A tyrosine near the end of a helix is the landmark of this site on UPF0235 protein E6H40_02890, a bacterial protein. Around it lie a phenylalanine, a tryptophan, stretches of exposed backbone and a pair of arginines. The binder is an antibody Fv, with its heavy and light chains each numbered sequentially. Every structure and outcome here comes from computation, so the effects on binding are plausible guesses that no experiment has checked.

Target sequence: MILELHVQPGASRSEFAGWHGERIRIRLAAAAVEGKANAALVEFLASYFGVPRRSVRIASGLKSRRKRVVIEGVSEWKPPTG

Starting design: VH: QVQLVQSGAEVKKPGSSVKVSCKASGGSSSGLFISWVRQAPGQGLEWMGWIRVDSGVINYAQKFQGRVIITADESSNTAYMELNSLKSEDTAVYYCAKLGIYYDDDDEDSNTSYMDIWGQGTMVTVSS VL: DIVLTQTPLSLPVSLGDQASISCRSSQSLDDSNGNSDLHWYLQKPGQSPKLLIYKVSNRASGVPDRFSGSGSGTDFTLKISRVEAEDLGVYFCSQGGHGGQHTFGAGTKLELK

Predicted complex (target, then binder):
Amino acid sequence: MILELHVQPGASRSEFAGWHGERIRIRLAAAAVEGKANAALVEFLASYFGVPRRSVRIASGLKSRRKRVVIEGVSEWKPPTG
Amino acid sequence: QVQLVQSGAEVKKPGSSVKVSCKASGGSSSGLFISWVRQAPGQGLEWMGWIRVDSGVINYAQKFQGRVIITADESSNTAYMELNSLKSEDTAVYYCAKLGIYYDDDDEDSNTSYMDIWGQGTMVTVSS
Amino acid sequence: DIVLTQTPLSLPVSLGDQASISCRSSQSLDDSNGNSDLHWYLQKPGQSPKLLIYKVSNRASGVPDRFSGSGSGTDFTLKISRVEAEDLGVYFCSQGGHGGQHTFGAGTKLELK
């Protein structure tokens, strides 16, 4: 499964937060520091989708709020409508 | 403590479909994963897939992809498994189980997942 | 898919015997930290399966200490130090995290001689 994300660090909790344009928005409970935000994103997605952390890979956008993430071990998901 | 109660036994004809329910009680629907496993008479266990009840995230076993439809109703805390185009080989007990997914704080690469609470099973008999 | 091969498929015992059940995986189940996502279930006659051992060696709640699990990589073992009548049934090993697919061994029936 491939997700096109818009990621907002510095939130009080990690959650899917609707849409930012054509990207699914995520608020992260992590400092706005690149390494910490990416680690928190991987942990949130792994927990949310019930997969190991190694099944979640940031394929592009390591230094950007706009990220493409590949997730293995999910057959179906309908993103929140808002 | 979560308890899983399944719908009753069913007798079906070949070519029909069956929909088995699994109601979770005594716990929160938040972060609840329900897994489906079947066991043909005298045979081993086959994993069919799981669903996260509160979000509708689904993972199917490759063997059952295209034949099984797993759904959930968050408001009733109930998961469903529908198996289509039934054959005599689909005669089995169908179990639901809570899939526990646990992260080790010291393990960067893994979560651990296992079926810690099982429903009572639903016998589905397919005969002409 | 990962194939789990259990041996023996049938294990006749007398009460009080030590029993040993093997589970071999077609691929390593180790993670980067050396932990393995290998679990054991017991299905007593006429009952649903129940979790017995998780993550190789951890006993589930209420499981007696006569049950022990060990192993790593591709080779795993469940031991019962002194078999009791309540231990009779079918034992399944399972893996739960590789490629998002869950698989089970074929089972080992622990039964009286």

At the start, heavy CDR-H2 lies across target Y48, F49 and G73 to W77, while CDR-H3 reaches along target A46 to R54. Each variant is compared with the reference, the best design so far.

The first variant is heavy Y103->D. The tyrosine rests against target A46, S47 and R53 and hydrogen-bonds to the backbone of A46, S47 and V51. The modelled interaction gets much weaker, and no reliable binding mode emerges. Aspartate could in principle pair with R53, but it probably lacks the reach and surface to replace the ring.

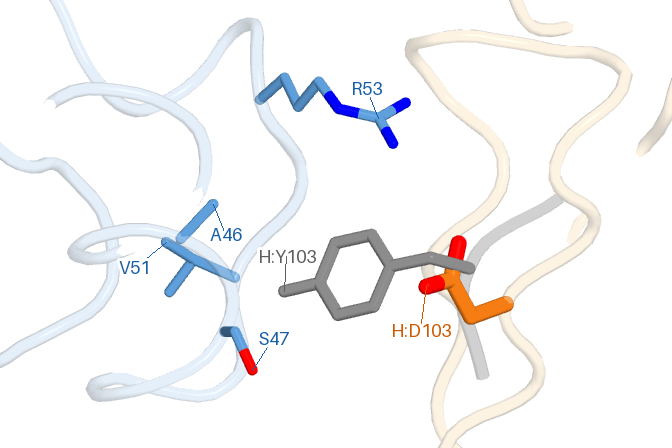
Heavy Y103->D, with the old side chain in gray, the new one in orange, and target A46, S47, V51 and R53 in blue. Throughout, dashed lines are the polar contacts of just the one model drawn; only those that persist from model to model count as bonds in the text.

Heavy R52->L/V57->A changes CDR-H2 in two places. R52 touches target Y48 and hydrogen-bonds to its backbone, while V57 nestles among target Y48, F49, V74 and W77. The variant ranks far worse, with its placement uncertain. Losing a hydrogen-bond donor or shrinking a hydrophobic contact could each be responsible.

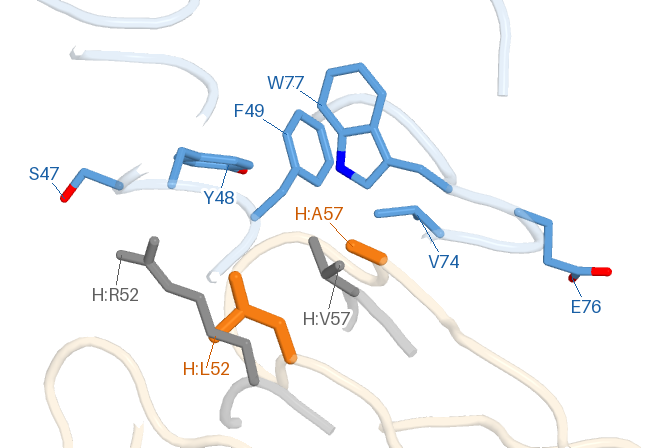
Heavy R52->L/V57->A beside target Y48, F49, V74 and W77.

Heavy V57->L alone puts a longer side chain into that same hydrophobic cluster. The predicted effect is strongly negative, and the complex is again poorly defined. Leucine is just as nonpolar as valine, which suggests that size or branching matters here.

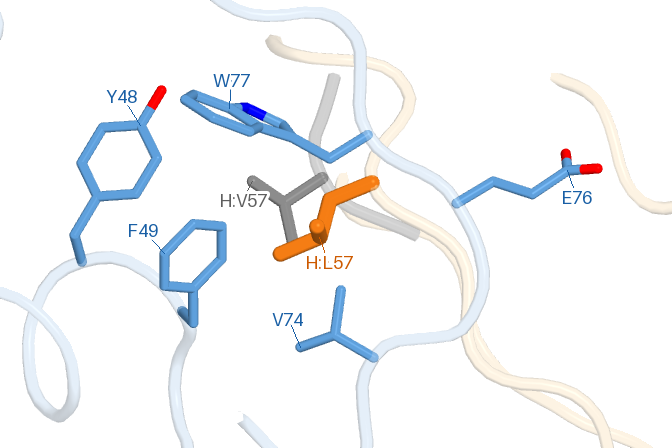
Heavy V57->L with target Y48, F49, V74 and W77.

Heavy Y103->W exchanges the ring lying on target A46, S47 and R53 for a larger one. This is predicted to be neutral, and the reference stays. Tryptophan keeps those surface contacts without the tyrosine's hydrogen bonds, and the backbone of heavy E108 gains a bond to target R53. A broad aromatic face may count for more than the hydroxyl.

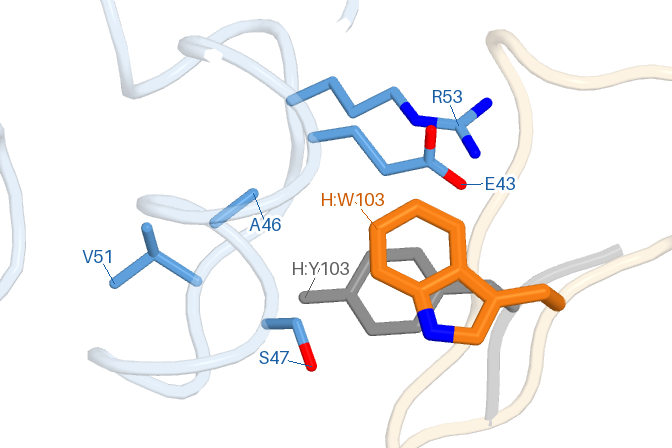
Heavy Y103->W near target A46, S47, V51 and R53.

In CDR-L3, light G97->I adds a side chain where glycine only grazes target P52. The variant ranks about the same and is not kept. Isoleucine hardly reaches P52 either, and new contacts from heavy E108 to target R53 and light H98 to target R54 bring no net benefit.

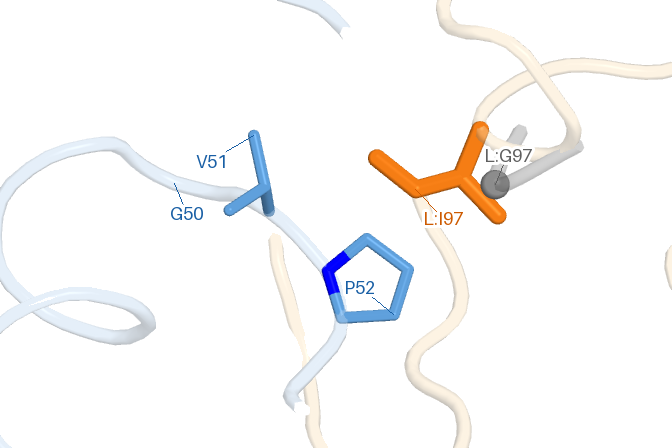
Light G97->I next to target G50, V51 and P52.

Next comes heavy I58->T/Y103->F. I58 pairs its backbone with target S75 and E76 and leans on E76, while Y103 bonds to the target backbone around the helix end. The pair is predicted to be strongly deleterious, leaving no dependable pose. This variant cannot tell us which replacement does the damage.

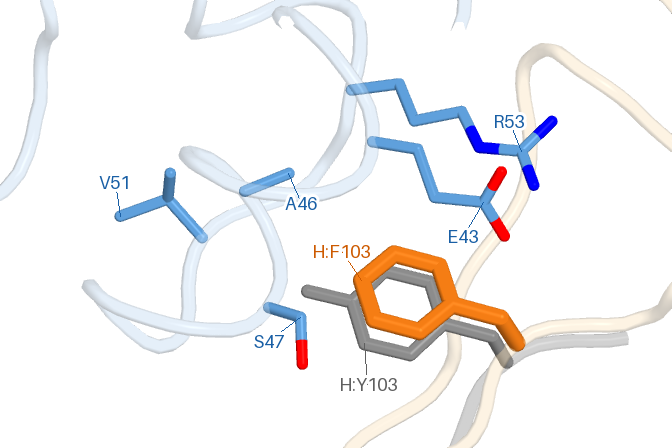
Heavy Y103->F, with target A46, S47, V51 and R53.

Heavy V57->H offers a polar ring in place of the valine that meets target Y48, F49, V74 and W77. The modelled interaction weakens sharply, and the antibody has no well-defined position. Together with the leucine result, this points to a snug site suited to a compact nonpolar residue.

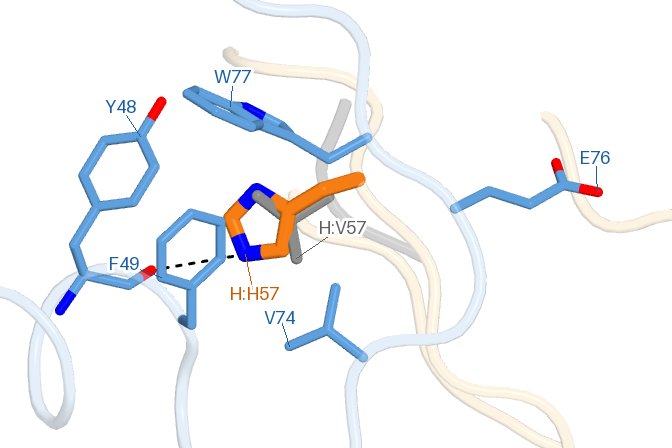
Heavy V57->H among target Y48, F49, V74 and W77.

Heavy I58->T now appears by itself, at the residue paired with target S75 and E76. It ranks far worse, again without a trustworthy pose. Threonine can make the same backbone bonds, so isoleucine's nonpolar bulk presumably helps cover E76 or hold the strand in place. This replacement could account for the earlier double variant, leaving the effect of Y103->F unknown.

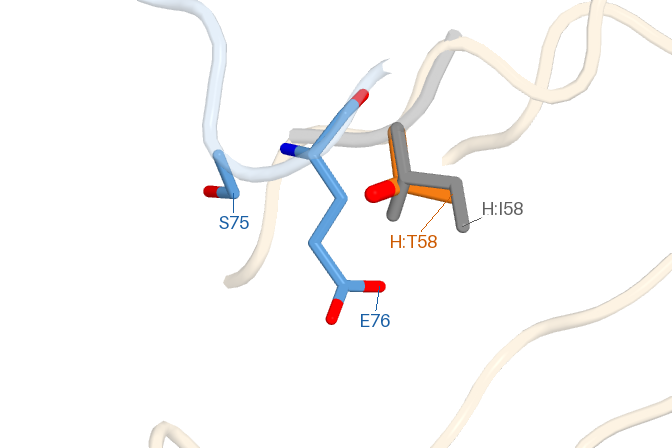
Heavy I58->T alongside target S75 and E76.

Heavy E108->P/light G100->N alters two peripheral residues: E108 only brushes target R53, and G100 scarcely reaches target G73. The predicted effect is positive, and this becomes the reference. Proline now sits against R53 and asparagine against G73, although hydrogen bonds from heavy Y103 to target S47 and heavy D107 to target R53 disappear. Closer packing or stiffer loops may explain the gain, but neither replacement can be credited alone.

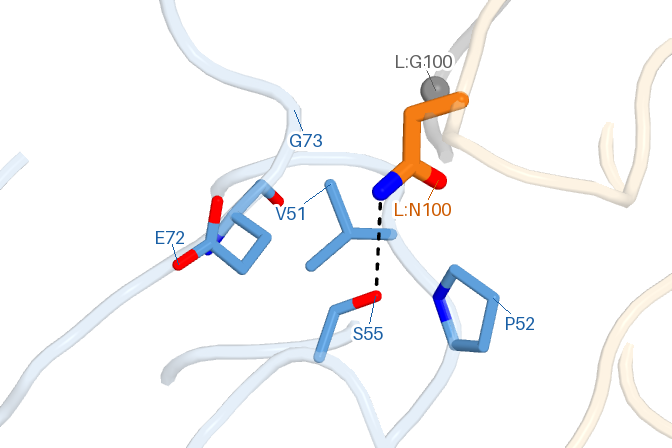
Light G100->N near target P52, S55, E72 and G73.

In this reference, heavy Y103 touches target S47 and V51 and bonds to the backbone of A46 and V51. With heavy Y103->V, the modelled interaction gets weaker. Valine makes no lasting contact with the target. Since tryptophan is tolerated and aspartate is not, the position seems to need a large side chain to span the gap.

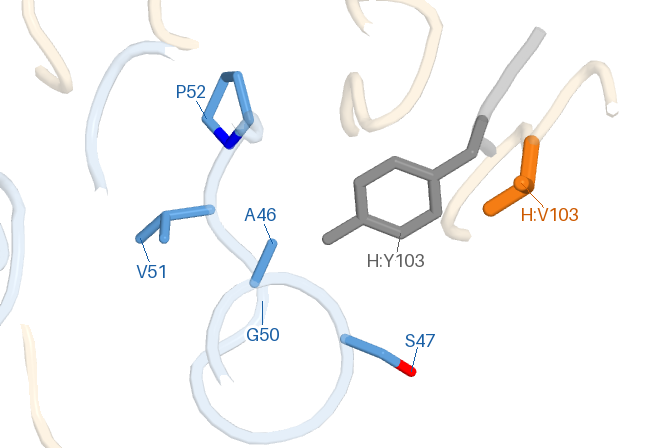
Heavy Y103->V with target A46, S47 and V51.

Heavy N111->D puts a negative charge on a CDR-H3 residue that currently just rests on target P52. The modelled interaction gets much stronger, and the variant is adopted as the reference. Aspartate keeps the P52 contact, forms a salt bridge with target R53, and hydrogen-bonds to the R53 backbone and, through its own backbone, to R54. Heavy D104 also gains a backbone bond to R53, while heavy I101 eases away from target G50. The likely reason is a charge that complements the arginines with almost no change in shape.

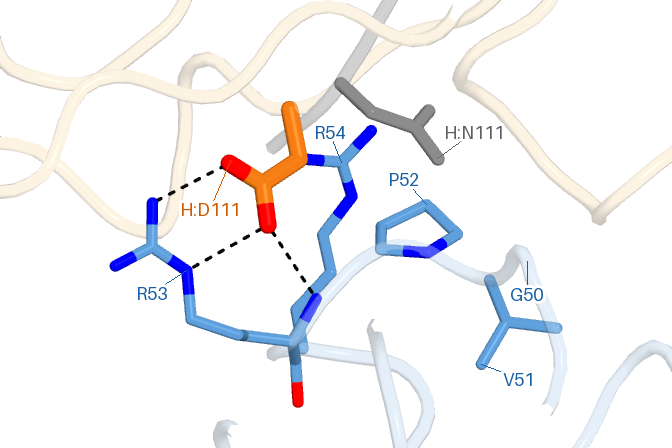
Heavy N111->D beside target P52, R53 and R54.

Heavy G56->P constrains a CDR-H2 glycine that is only faintly in touch with target E76 and W77. The predicted effect is neutral, so glycine stays. Proline merely skims those residues and K78, and heavy S55 gains a hydrogen bond to target Y48. The loop apparently accommodates the ring without profiting from it.

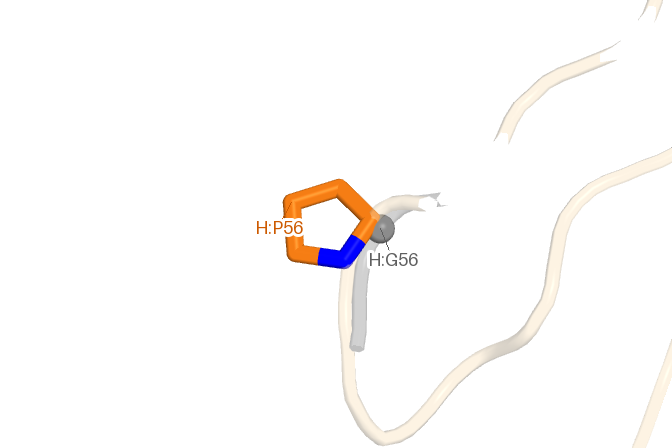
Heavy G56->P, with no target residue close enough to be drawn.

Heavy R52->Q shortens and neutralizes the arginine that lies against target Y48 and bonds to its backbone. This ranks far worse. Glutamine loses the bond and hardly meets Y48, and added contacts from heavy I101 to target G50 and heavy Y103 to target A46 do not compensate. Arginine's length and positive charge probably suit the exposed carbonyls at this helix end.

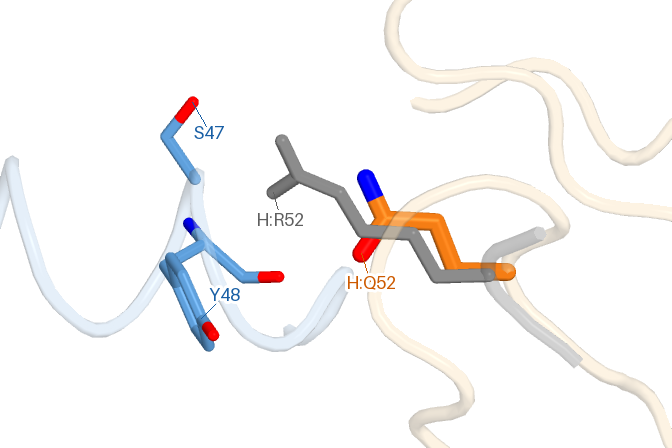
Heavy R52->Q facing target S47 and Y48.

Heavy S55->K lengthens another CDR-H2 residue in contact with target Y48. It is predicted to be beneficial and joins the reference. Lysine also lies on Y48, while heavy R52 gives up its packing there but keeps its hydrogen bond. The long lysine chain may cover the ring better, though the contacts give no clear explanation.

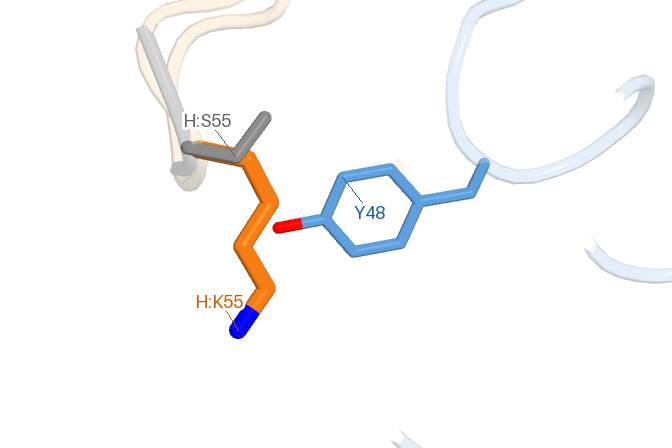
Heavy S55->K against target Y48.

Heavy R52->I/D111->E changes both the arginine bonded to the target Y48 backbone and the aspartate engaged with target P52, R53 and R54. The predicted effect is strongly negative. Isoleucine touches target F49 instead, and glutamate keeps only the P52 contact, with no salt bridge. Heavy K55 and G56 gain backbone bonds to target W77 and K78, but heavy F33, Y60 and D104 each lose a contact. Either replacement could be to blame, although the missing bridge hints that side-chain length matters as well as charge.

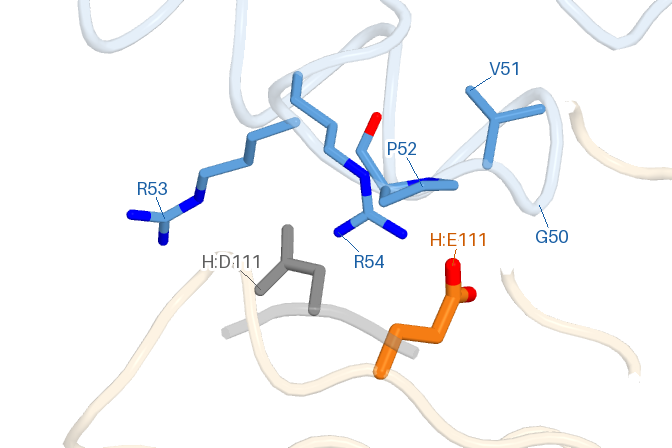
Heavy D111->E near target P52, R53 and R54.

Heavy D109->S removes a charge from a residue whose backbone hydrogen-bonds to target R54. The modelled interaction is essentially unchanged, and aspartate is retained. Serine makes the same bond, as one would expect of a main-chain contact.

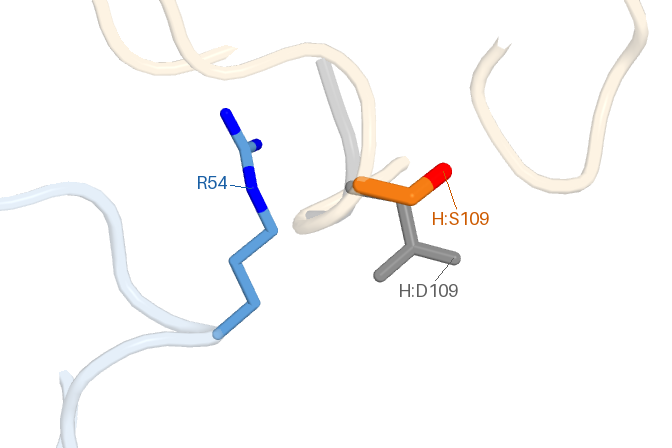
Heavy D109->S with target R54.

Heavy F33->I/I101->F swaps two hydrophobic residues. F33, in CDR-H1, covers target F49 and G50, while I101 is only marginally near G50. The variant ranks worse. The new phenylalanine reaches G50 and heavy R52 gains a bond to the target S47 backbone, but isoleucine at 33 loses F49 and only grazes G50. The ring may be more useful in its original position, though the two effects cannot be separated.

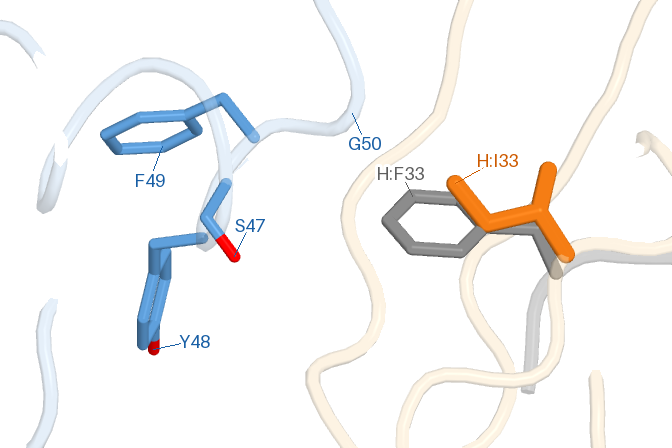
Heavy F33->I near target Y48, F49 and G50.

The best design overall carries heavy S55->K/E108->P/N111->D and light G100->N. It ranks far better than the start, and its interface is predicted with confidence.

Final design: VH: QVQLVQSGAEVKKPGSSVKVSCKASGGSSSGLFISWVRQAPGQGLEWMGWIRVDKGVINYAQKFQGRVIITADESSNTAYMELNSLKSEDTAVYYCAKLGIYYDDDDPDSDTSYMDIWGQGTMVTVSS VL: DIVLTQTPLSLPVSLGDQASISCRSSQSLDDSNGNSDLHWYLQKPGQSPKLLIYKVSNRASGVPDRFSGSGSGTDFTLKISRVEAEDLGVYFCSQGGHGNQHTFGAGTKLELK

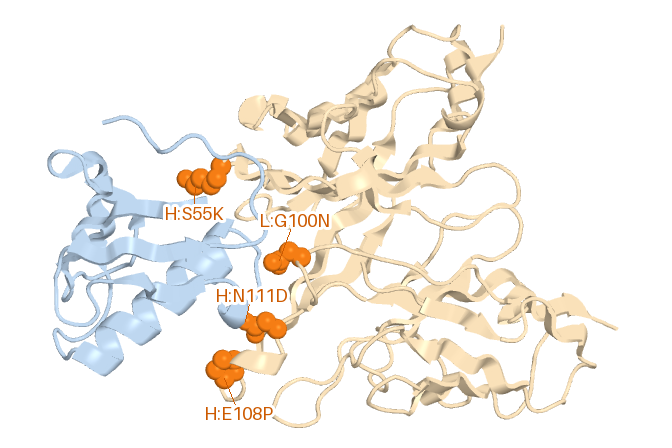
The final complex, with the target in pale blue, the binder in pale orange and the side chains that differ from the start as orange spheres.

For this target, the predictions favor a closely fitted CDR-H2. That means a compact valine at heavy 57 against target Y48, F49, V74 and W77, an arginine at heavy 52 reaching the Y48 backbone, and a lysine at heavy 55 on Y48. Isoleucine at heavy 58, with heavy N59 and Y60, holds the target stretch from G73 to E76, and heavy F33 covers target F49 and G50.

Around target P52, R53 and R54, they favor a short acidic side chain at heavy 111 and a large aromatic one at heavy 103. Proline at heavy 108 and asparagine at light 100 are supported as a pair, with the asparagine ending up bonded to target S55 and the E72 backbone. Heavy 56, heavy 109 and light 97 each tolerate the replacement tried, and heavy D105 remains near the like-charged target E43, an untested spot. The changes to avoid are a larger residue at heavy 57, threonine at heavy 58, a small residue at heavy 103 and loss of the arginine at heavy 52.